Target, a 2Fe-2S ferredoxin from Myxococcota: MPKVTYRGGPDQERTIEAESGVSLLEIAEHNDVKMGSACGGVCACSSCHCYVVEGEDSLDEASDAEEDRLDMAFEVRPNSRLGCQVKLGDEDLVVELSQESIEVWFNEHPEHRPKAG

Starting design, a 93-residue minibinder: GELAFLRLLERAFAAGDVDAFFDALIDYMERADPGNAELNRRILLRMRREQPVRYFNHFRDMYGILRDNGFSDEEIVDVIYKDARNSVVLLNQ

The two are predicted to dock like this:
Amino acid sequence: MPKVTYRGGPDQERTIEAESGVSLLEIAEHNDVKMGSACGGVCACSSCHCYVVEGEDSLDEASDAEEDRLDMAFEVRPNSRLGCQVKLGDEDLVVELSQESIEVWFNEHPEHRPKAG
Amino acid sequence: GELAFLRLLERAFAAGDVDAFFDALIDYMERADPGNAELNRRILLRMRREQPVRYFNHFRDMYGILRDNGFSDEEIVDVIYKDARNSVVLLNQ
Repeated sequence: MPKVTYRGGPDQERTIEAESGVSLLEIAEHNDVKMGSACGGVCACSSCHCYVVEGEDSLDEASDAEEDRLDMAFEVRPNSRLGCQVKLGDEDLVVELSQESIEVWFNEHPEHRPKAG
Repeated sequence: GELAFLRLLERAFAAGDVDAFFDALIDYMERADPGNAELNRRILLRMRREQPVRYFNHFRDMYGILRDNGFSDEEIVDVIYKDARNSVVLLNQ
């Protein structure tokens, strides 16, 4: 089974085996990876913004809808994708969480936010 | 409450009325998130001042996508609220 590695979040790097065709957001949610999701994965927001560091050639190109949402994302890079729109293919992926998505995750789960001071 | 807010948004989206959109959003955020009312108002006014059409189009397009995906009125309000609150936090840093 292919694997996805999530890095750059507040937690230690995680490598997760998953079925081909499952979105990066769905994998993250089922495996306690802190990726934000205001719209729940329907490509209506940029909360699941991430960077595909390795394995990008195995993925479908971003659709116009995904690119339109990415225009509102923070700190966009050439390898920026929306985790809800990226489906794990037949090759392993390395994915870096964006600071936008991490902050959104904590904003959506305020009980998990580190105590100030 | 939530339904009244959504009807104001829908009217603003249909009319292309950017000012009505921001009036409705700022007022709703004050009632829905009273503990952060001053921060929300300050940042939402900044969004309105600096990029009013960009944010209007963003939320109008979000609304349309949520409708196309069968979200209920309450679900649509929740997503719009969450996204606005996330935008406030991200812009405030």

The site combines the target's A38–S47 loop, rich in cysteine and small residues, with a patch around R69, D71, M72 and F74 and a helical stretch from E100 to N107. The binder's helix 4 lies against target V42–C45 and M72, while helix 5 reaches target C39, F74 and the helical stretch. Edits always refer to binder residues. All structures here are computed, as is the direction of each binding change, and no measurement has confirmed them.

## Variant 1: positions 30, 40 and 82

E30Q/N40H/K82R is predicted to leave binding about the same. Binder positions 30 and 40 make no lasting contact with the target before or after. On helix 5, K82 only grazes target A38, whereas R82 packs against it, hydrogen-bonds to its backbone and forms a salt bridge with target E108. Binder Q93 also gains a hydrogen bond to target E103. These additions bring no net benefit, so the starting design remains the running best.

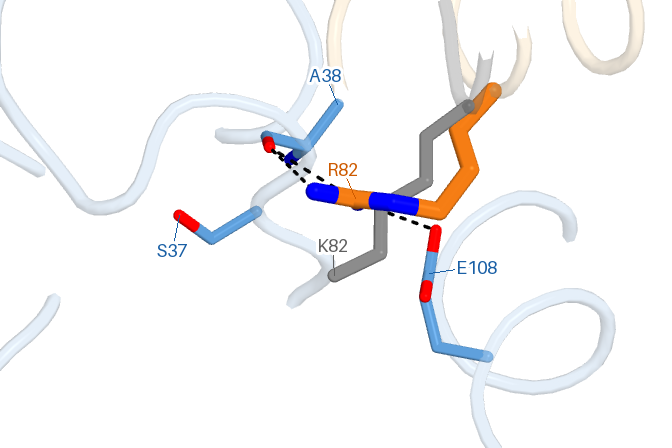
K82R near target S37, A38 and E108, with the old side chain in gray, the new one in orange and target residues in blue. The close-ups each come from a single predicted structure, whose polar contacts are dashed; only those that persist from model to model count as bonds in the text.

## Variant 2: positions 62, 63 and 89

M62Q/Y63A/V89D is predicted to improve binding. On helix 4, M62 rests against target A44 and C45. Q62 keeps the A44 contact and hydrogen-bonds to that residue's backbone, a sensible way to grip a loop with small side chains. Position 63 has no steady target contact as either residue.

On helix 5, V89D trades packing against target E103 for a hydrogen bond to target N107, although it puts a negative charge near E103. Binder I65 also loses contact with target C43. The new hydrogen bonds may outweigh these costs, but no single edit can be credited. All three carry forward in the new running best.

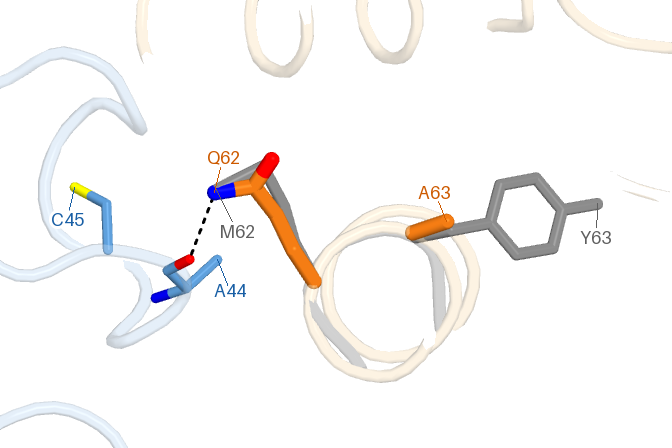
M62Q and Y63A, shown with target A44 and C45.

## Variant 3: position 4

With A4E, predicted binding is essentially unchanged. The position lies on helix 1, and neither alanine nor glutamate engages the target, so the added charge has no evident partner there. The edit is not kept.

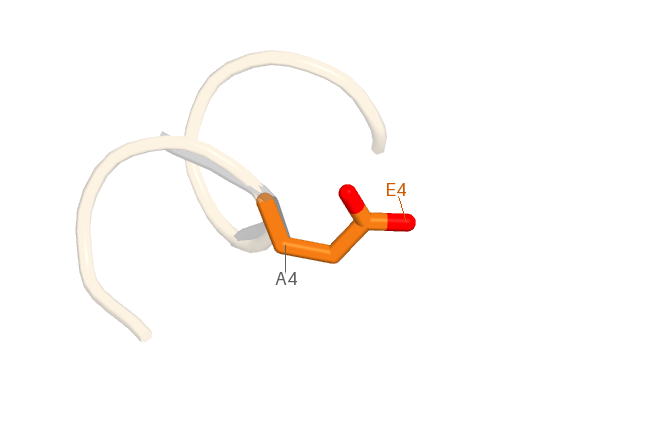
A4E, with no target residue close enough to be drawn.

## Variant 4: position 87

S87R is predicted to boost binding. The short serine on helix 5 only brushes target F74. Arginine packs against target M72 and F74 and hydrogen-bonds to both target S46 and the M72 backbone. It seems to suit this spot because its long stem can lie along nonpolar side chains while its tip donates hydrogen bonds, linking the target's loop to the M72 patch. S87R joins the running best.

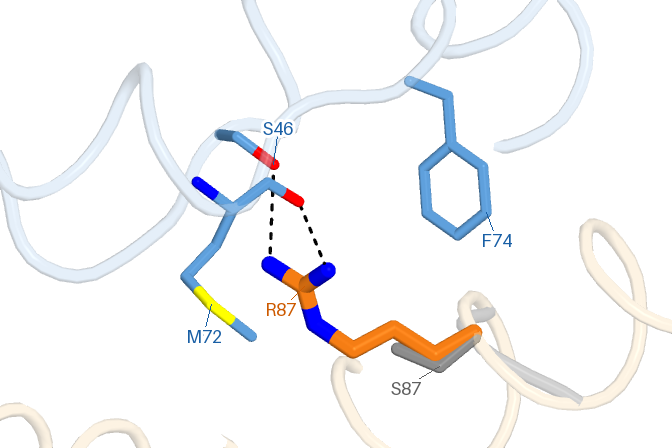
S87R beside target S46, M72 and F74.

## Variant 5: positions 66, 83 and 91

L66V/D83S/L91I is predicted to diminish binding. L66, on helix 4, sits against target A44, but the shorter valine hardly reaches V42 or A44. On helix 5, position 83 swaps a faint contact with target C45 for a faint one with A38, and I91 keeps leucine's contact with target F74. Binder V79 also loses its packing on target A38. Looser packing along the loop or removal of the aspartate could be responsible, and the edits are dropped.

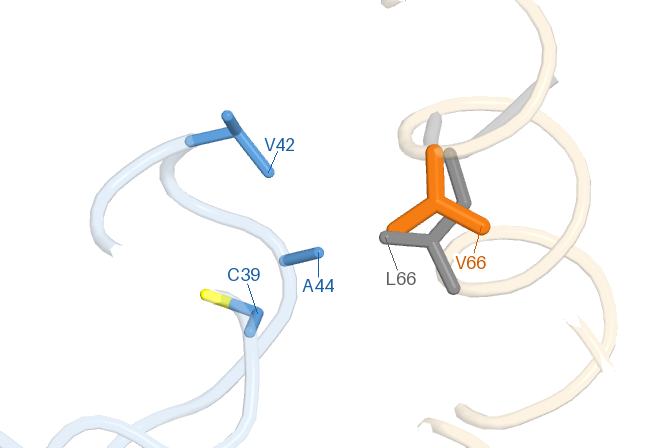
L66V with target C39, V42 and A44.

## Variant 6: positions 58, 71 and 87

H58R/F71Y/R87L is predicted to impair binding. L87 keeps only the contact with target F74, giving up arginine's hydrogen bonds and M72 packing. R58, on helix 4, still packs on target M72 as histidine does, and takes over the bonds to target S46 and the M72 backbone. In the binder's loop, Y71 retains the contact with target V42 and adds a hydrogen bond to the C39 backbone. Meanwhile, binder R85 loses its bond to the backbone of target N107.

Supplying the same hydrogen bonds from another position may not be equivalent, though the other changes cloud the comparison. The running best stays.

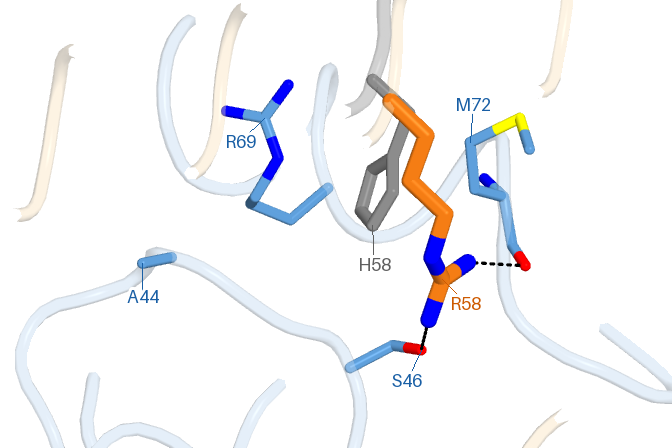
H58R among target A44, S46, R69 and M72.

## Variant 7: position 79

For V79W, the prediction is greatly diminished binding. Valine on helix 5 fits against target A38 and C39. Tryptophan touches both and extends to G40, but the bond from binder R85 to target N107 disappears. The bulky ring plausibly pushes helix 5 out of position, which would cost more than the extra contact gains. V79 is retained.

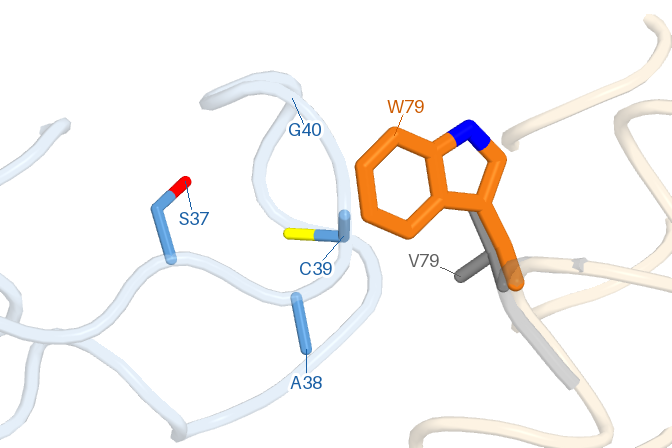
V79W against target S37, A38, C39 and G40.

## Variant 8: position 54

R54F is predicted to impair binding. The arginine on helix 4 packs on target M72 and hydrogen-bonds to the D71 backbone. Phenylalanine touches both residues but cannot make that bond. The contacts of binder V79 with target A38 and binder R85 with target N107 also go. A rigid nonpolar ring may sit poorly beside the acidic D71, and the edit is discarded.

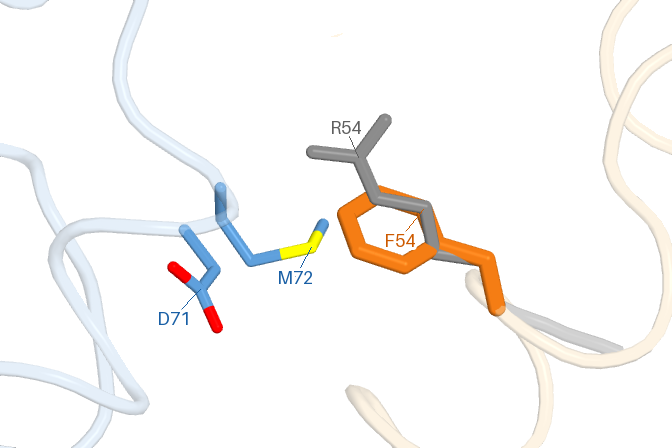
R54F next to target D71 and M72.

## Variant 9: position 62

Q62N is predicted to diminish binding sharply. Asparagine preserves glutamine's packing and backbone hydrogen bond at target A44, and even adds a bond to target R69, so the contacts do not explain the result. One possibility is that an amide one carbon shorter reaches the loop only with strain. Q62 stays.

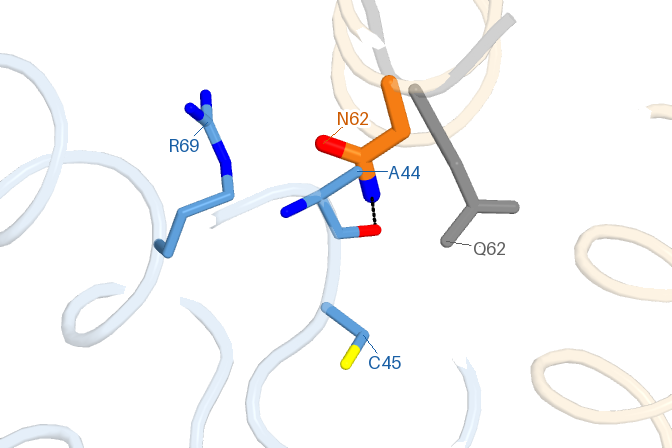
Q62N with target A44, C45 and R69.

## Variant 10: positions 54, 66 and 91

R54S/L66V/L91V has little predicted effect on binding. S54 still touches target M72 but lacks the bond to the D71 backbone. V66 again sits loosely by target V42 and A44, V91 maintains contact with target F74, and binder V79 loses target A38.

The bond from R54 therefore looks dispensable in this combination, suggesting that R54F suffers from the ring itself. L66V is also tolerated here, which casts doubt on it as the sole cause of variant 5's decline. None of the edits is carried forward.

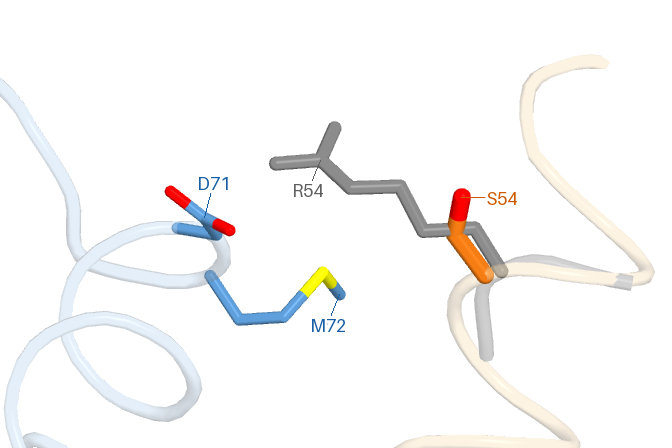
R54S beside target D71 and M72.

## Variant 11: position 83

D83I is predicted to impair binding. Aspartate has only a glancing contact with target C45, while isoleucine packs on both A38 and C45. Binder R54 gains a salt bridge to target D71, and binder K82 gains packing on target A38 and E108. However, binder R85 and N86 lose their hydrogen bonds to target N107, and R87 loses its bond to target S46. The added packing seems to come at the expense of helix 5's polar contacts, and D83 is kept.

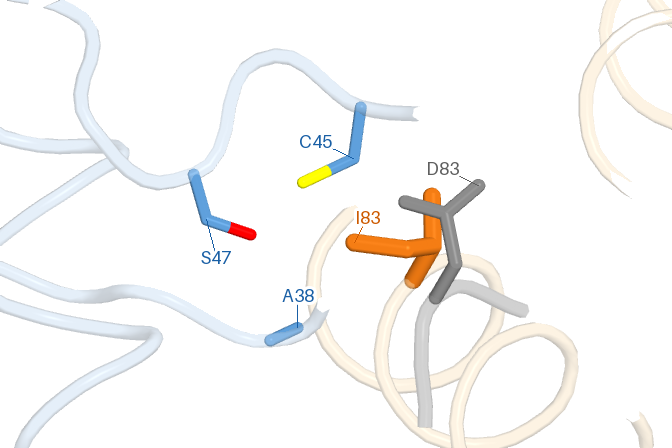
D83I near target A38, C45 and S47.

## Variant 12: positions 66, 87 and 90

Binding is predicted to diminish with L66V/R87N/L90I. N87 touches target F74 but makes none of arginine's contacts with S46 or M72. I90 holds target F74 and E100 while losing E103. V66 loosens the contact with target A44, and binder V79 loses target A38. Since variant 10 tolerates L66V, the helix 5 edits are the likelier causes, consistent with the gain from S87R alone. The running best is unchanged.

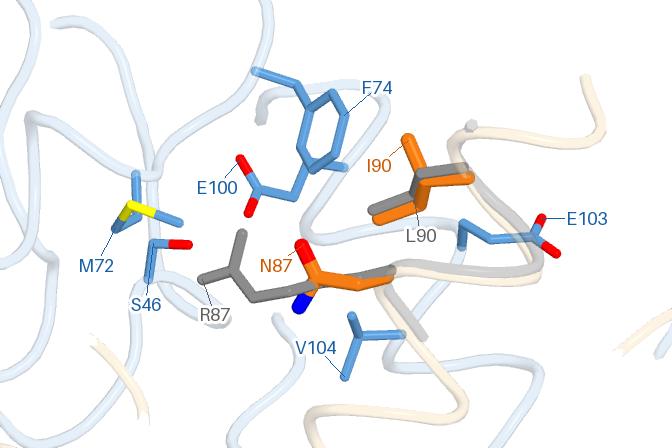
L90I and R87N with target S46, M72, F74, E100, E103 and V104.

## Variant 13: position 62

Q62Y is predicted to impair binding severely. Tyrosine packs on target A44 and C45 but gives up the hydrogen bond to the A44 backbone. The bonds from binder R85 to target N107 and from binder R87 to target S46 vanish too. Because asparagine keeps the A44 bond and also fares very poorly, glutamine's length and shape probably matter along with its amide. The edit is set aside.

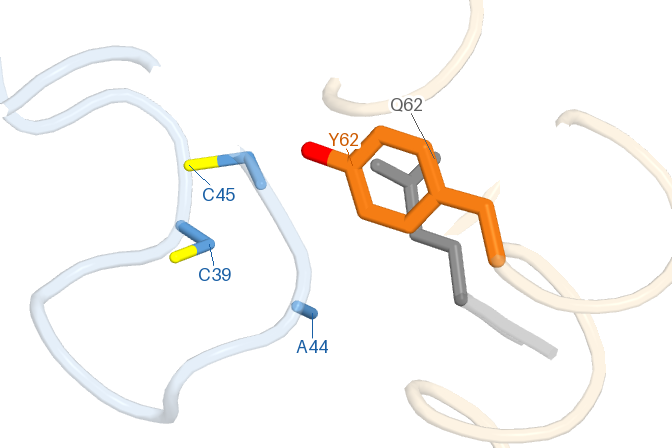
Q62Y against target C39, A44 and C45.

## Variant 14: position 83

D83S, now on its own, is predicted to diminish binding greatly. Both side chains merely skim target C45, so the direct contact explains little. Elsewhere, binder R87 loses its S46 bond and M72 packing on the target and forms a salt bridge with target E100, while binder R85 loses target N107. New interactions from binder R54 to target D71 and binder Q93 to target Q99 do not compensate.

Serine and isoleucine both remove the charge at 83, and as single edits both disturb R87. The aspartate, one helical turn away, may help hold that arginine in place. It remains in the running best.

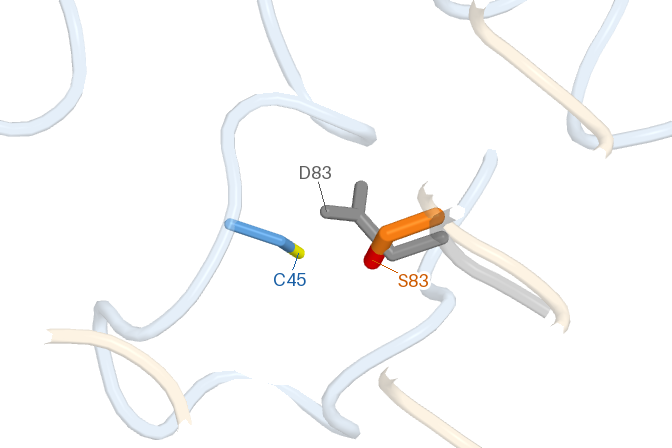
D83S beside target C45.

## Variant 15: positions 55, 86 and 91

Y55W/N86E/L91F is predicted to impair binding. W55, on helix 4, packs on target M72 just as tyrosine does. E86 keeps contact with target V104, but loses asparagine's bond to N107 and presses a negative charge against E100. F91 no longer holds leucine's contact with target F74.

Binder R85 loses its N107 bond as well, while binder K82, R87 and D89 gain contacts with target A38, E100 and E103, respectively. Charge repulsion and lost packing are both plausible causes, and the edits are not kept.

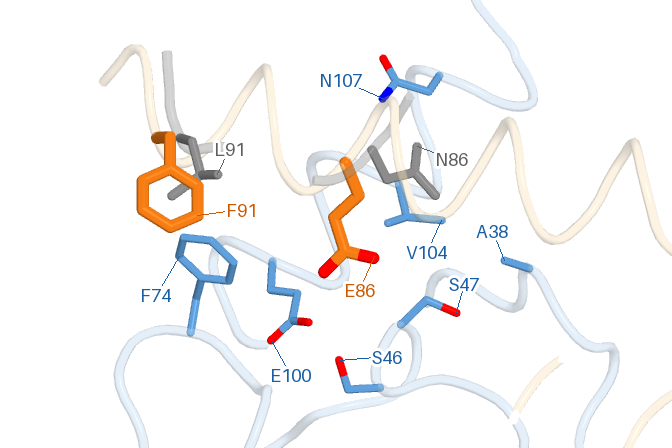
N86E and L91F with target A38, S46, F74, E100, V104 and N107.

## Variant 16: positions 65, 71 and 90

I65Y/F71W/L90M is predicted to diminish binding. Y65, on helix 4, keeps isoleucine's contact with target A44 and adds packing and a backbone hydrogen bond at V42. W71 still touches target V42, and M90 matches leucine's contacts with target F74, E100 and E103. Yet binder N69, V79 and R85 lose their contacts with target V42, A38 and N107, respectively. The enlarged side chains may crowd the loop and shift the binder, so the running best stands.

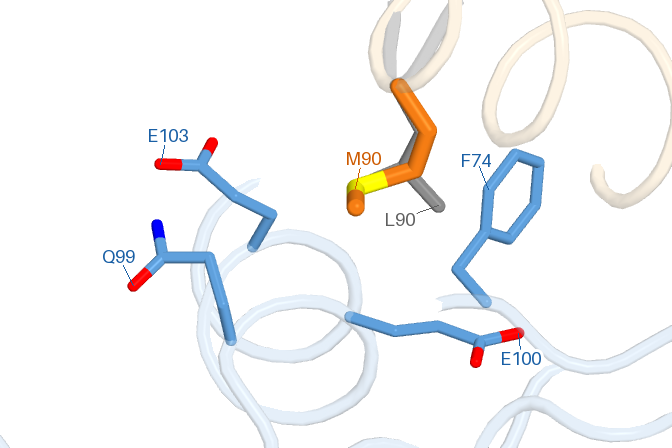
L90M among target F74, Q99, E100 and E103.

## The overall best design

The best design is variant 4, which carries M62Q/Y63A/S87R/V89D. It is predicted to bind far better than the starting design, with a confidently modelled interface.

Final sequence: GELAFLRLLERAFAAGDVDAFFDALIDYMERADPGNAELNRRILLRMRREQPVRYFNHFRDQAGILRDNGFSDEEIVDVIYKDARNRVDLLNQ

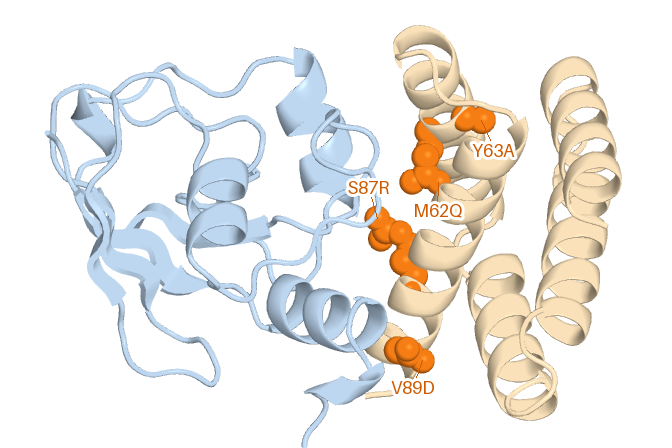
The final complex, with the target in pale blue, the binder in pale orange and the side chains that differ from the start as orange spheres.

## What this target wants from a binder

The predictions favor a long arginine at binder position 87, spanning target S46, M72 and F74, and glutamine at 62, bonding to the backbone of target A44. They also favor aspartate at 83, despite its minimal direct contact. Binder R85, N86 and D89 hydrogen-bond to target N107, and losing the R85 bond often accompanies weaker predicted binding.

Around these, the favored design uses nonpolar packing: binder I65, L66, F71 and V79 against the target's loop, and L90 and L91 against target F74. Binder R54, Y55 and H58 cover target M72. Positions 54, 66 and 91 accept smaller residues in at least one combination.

The predictions argue against aromatic rings at 54, 62 and 79, a shorter amide at 62, and replacing D83 or R87. Glutamate at 86 and larger rings at 65, 71 and 91 are suspect, though they appear only in combinations. Extra contacts at an edited position are a poor guide on their own, since they often coincide with the loss of helix 5's hydrogen bonds.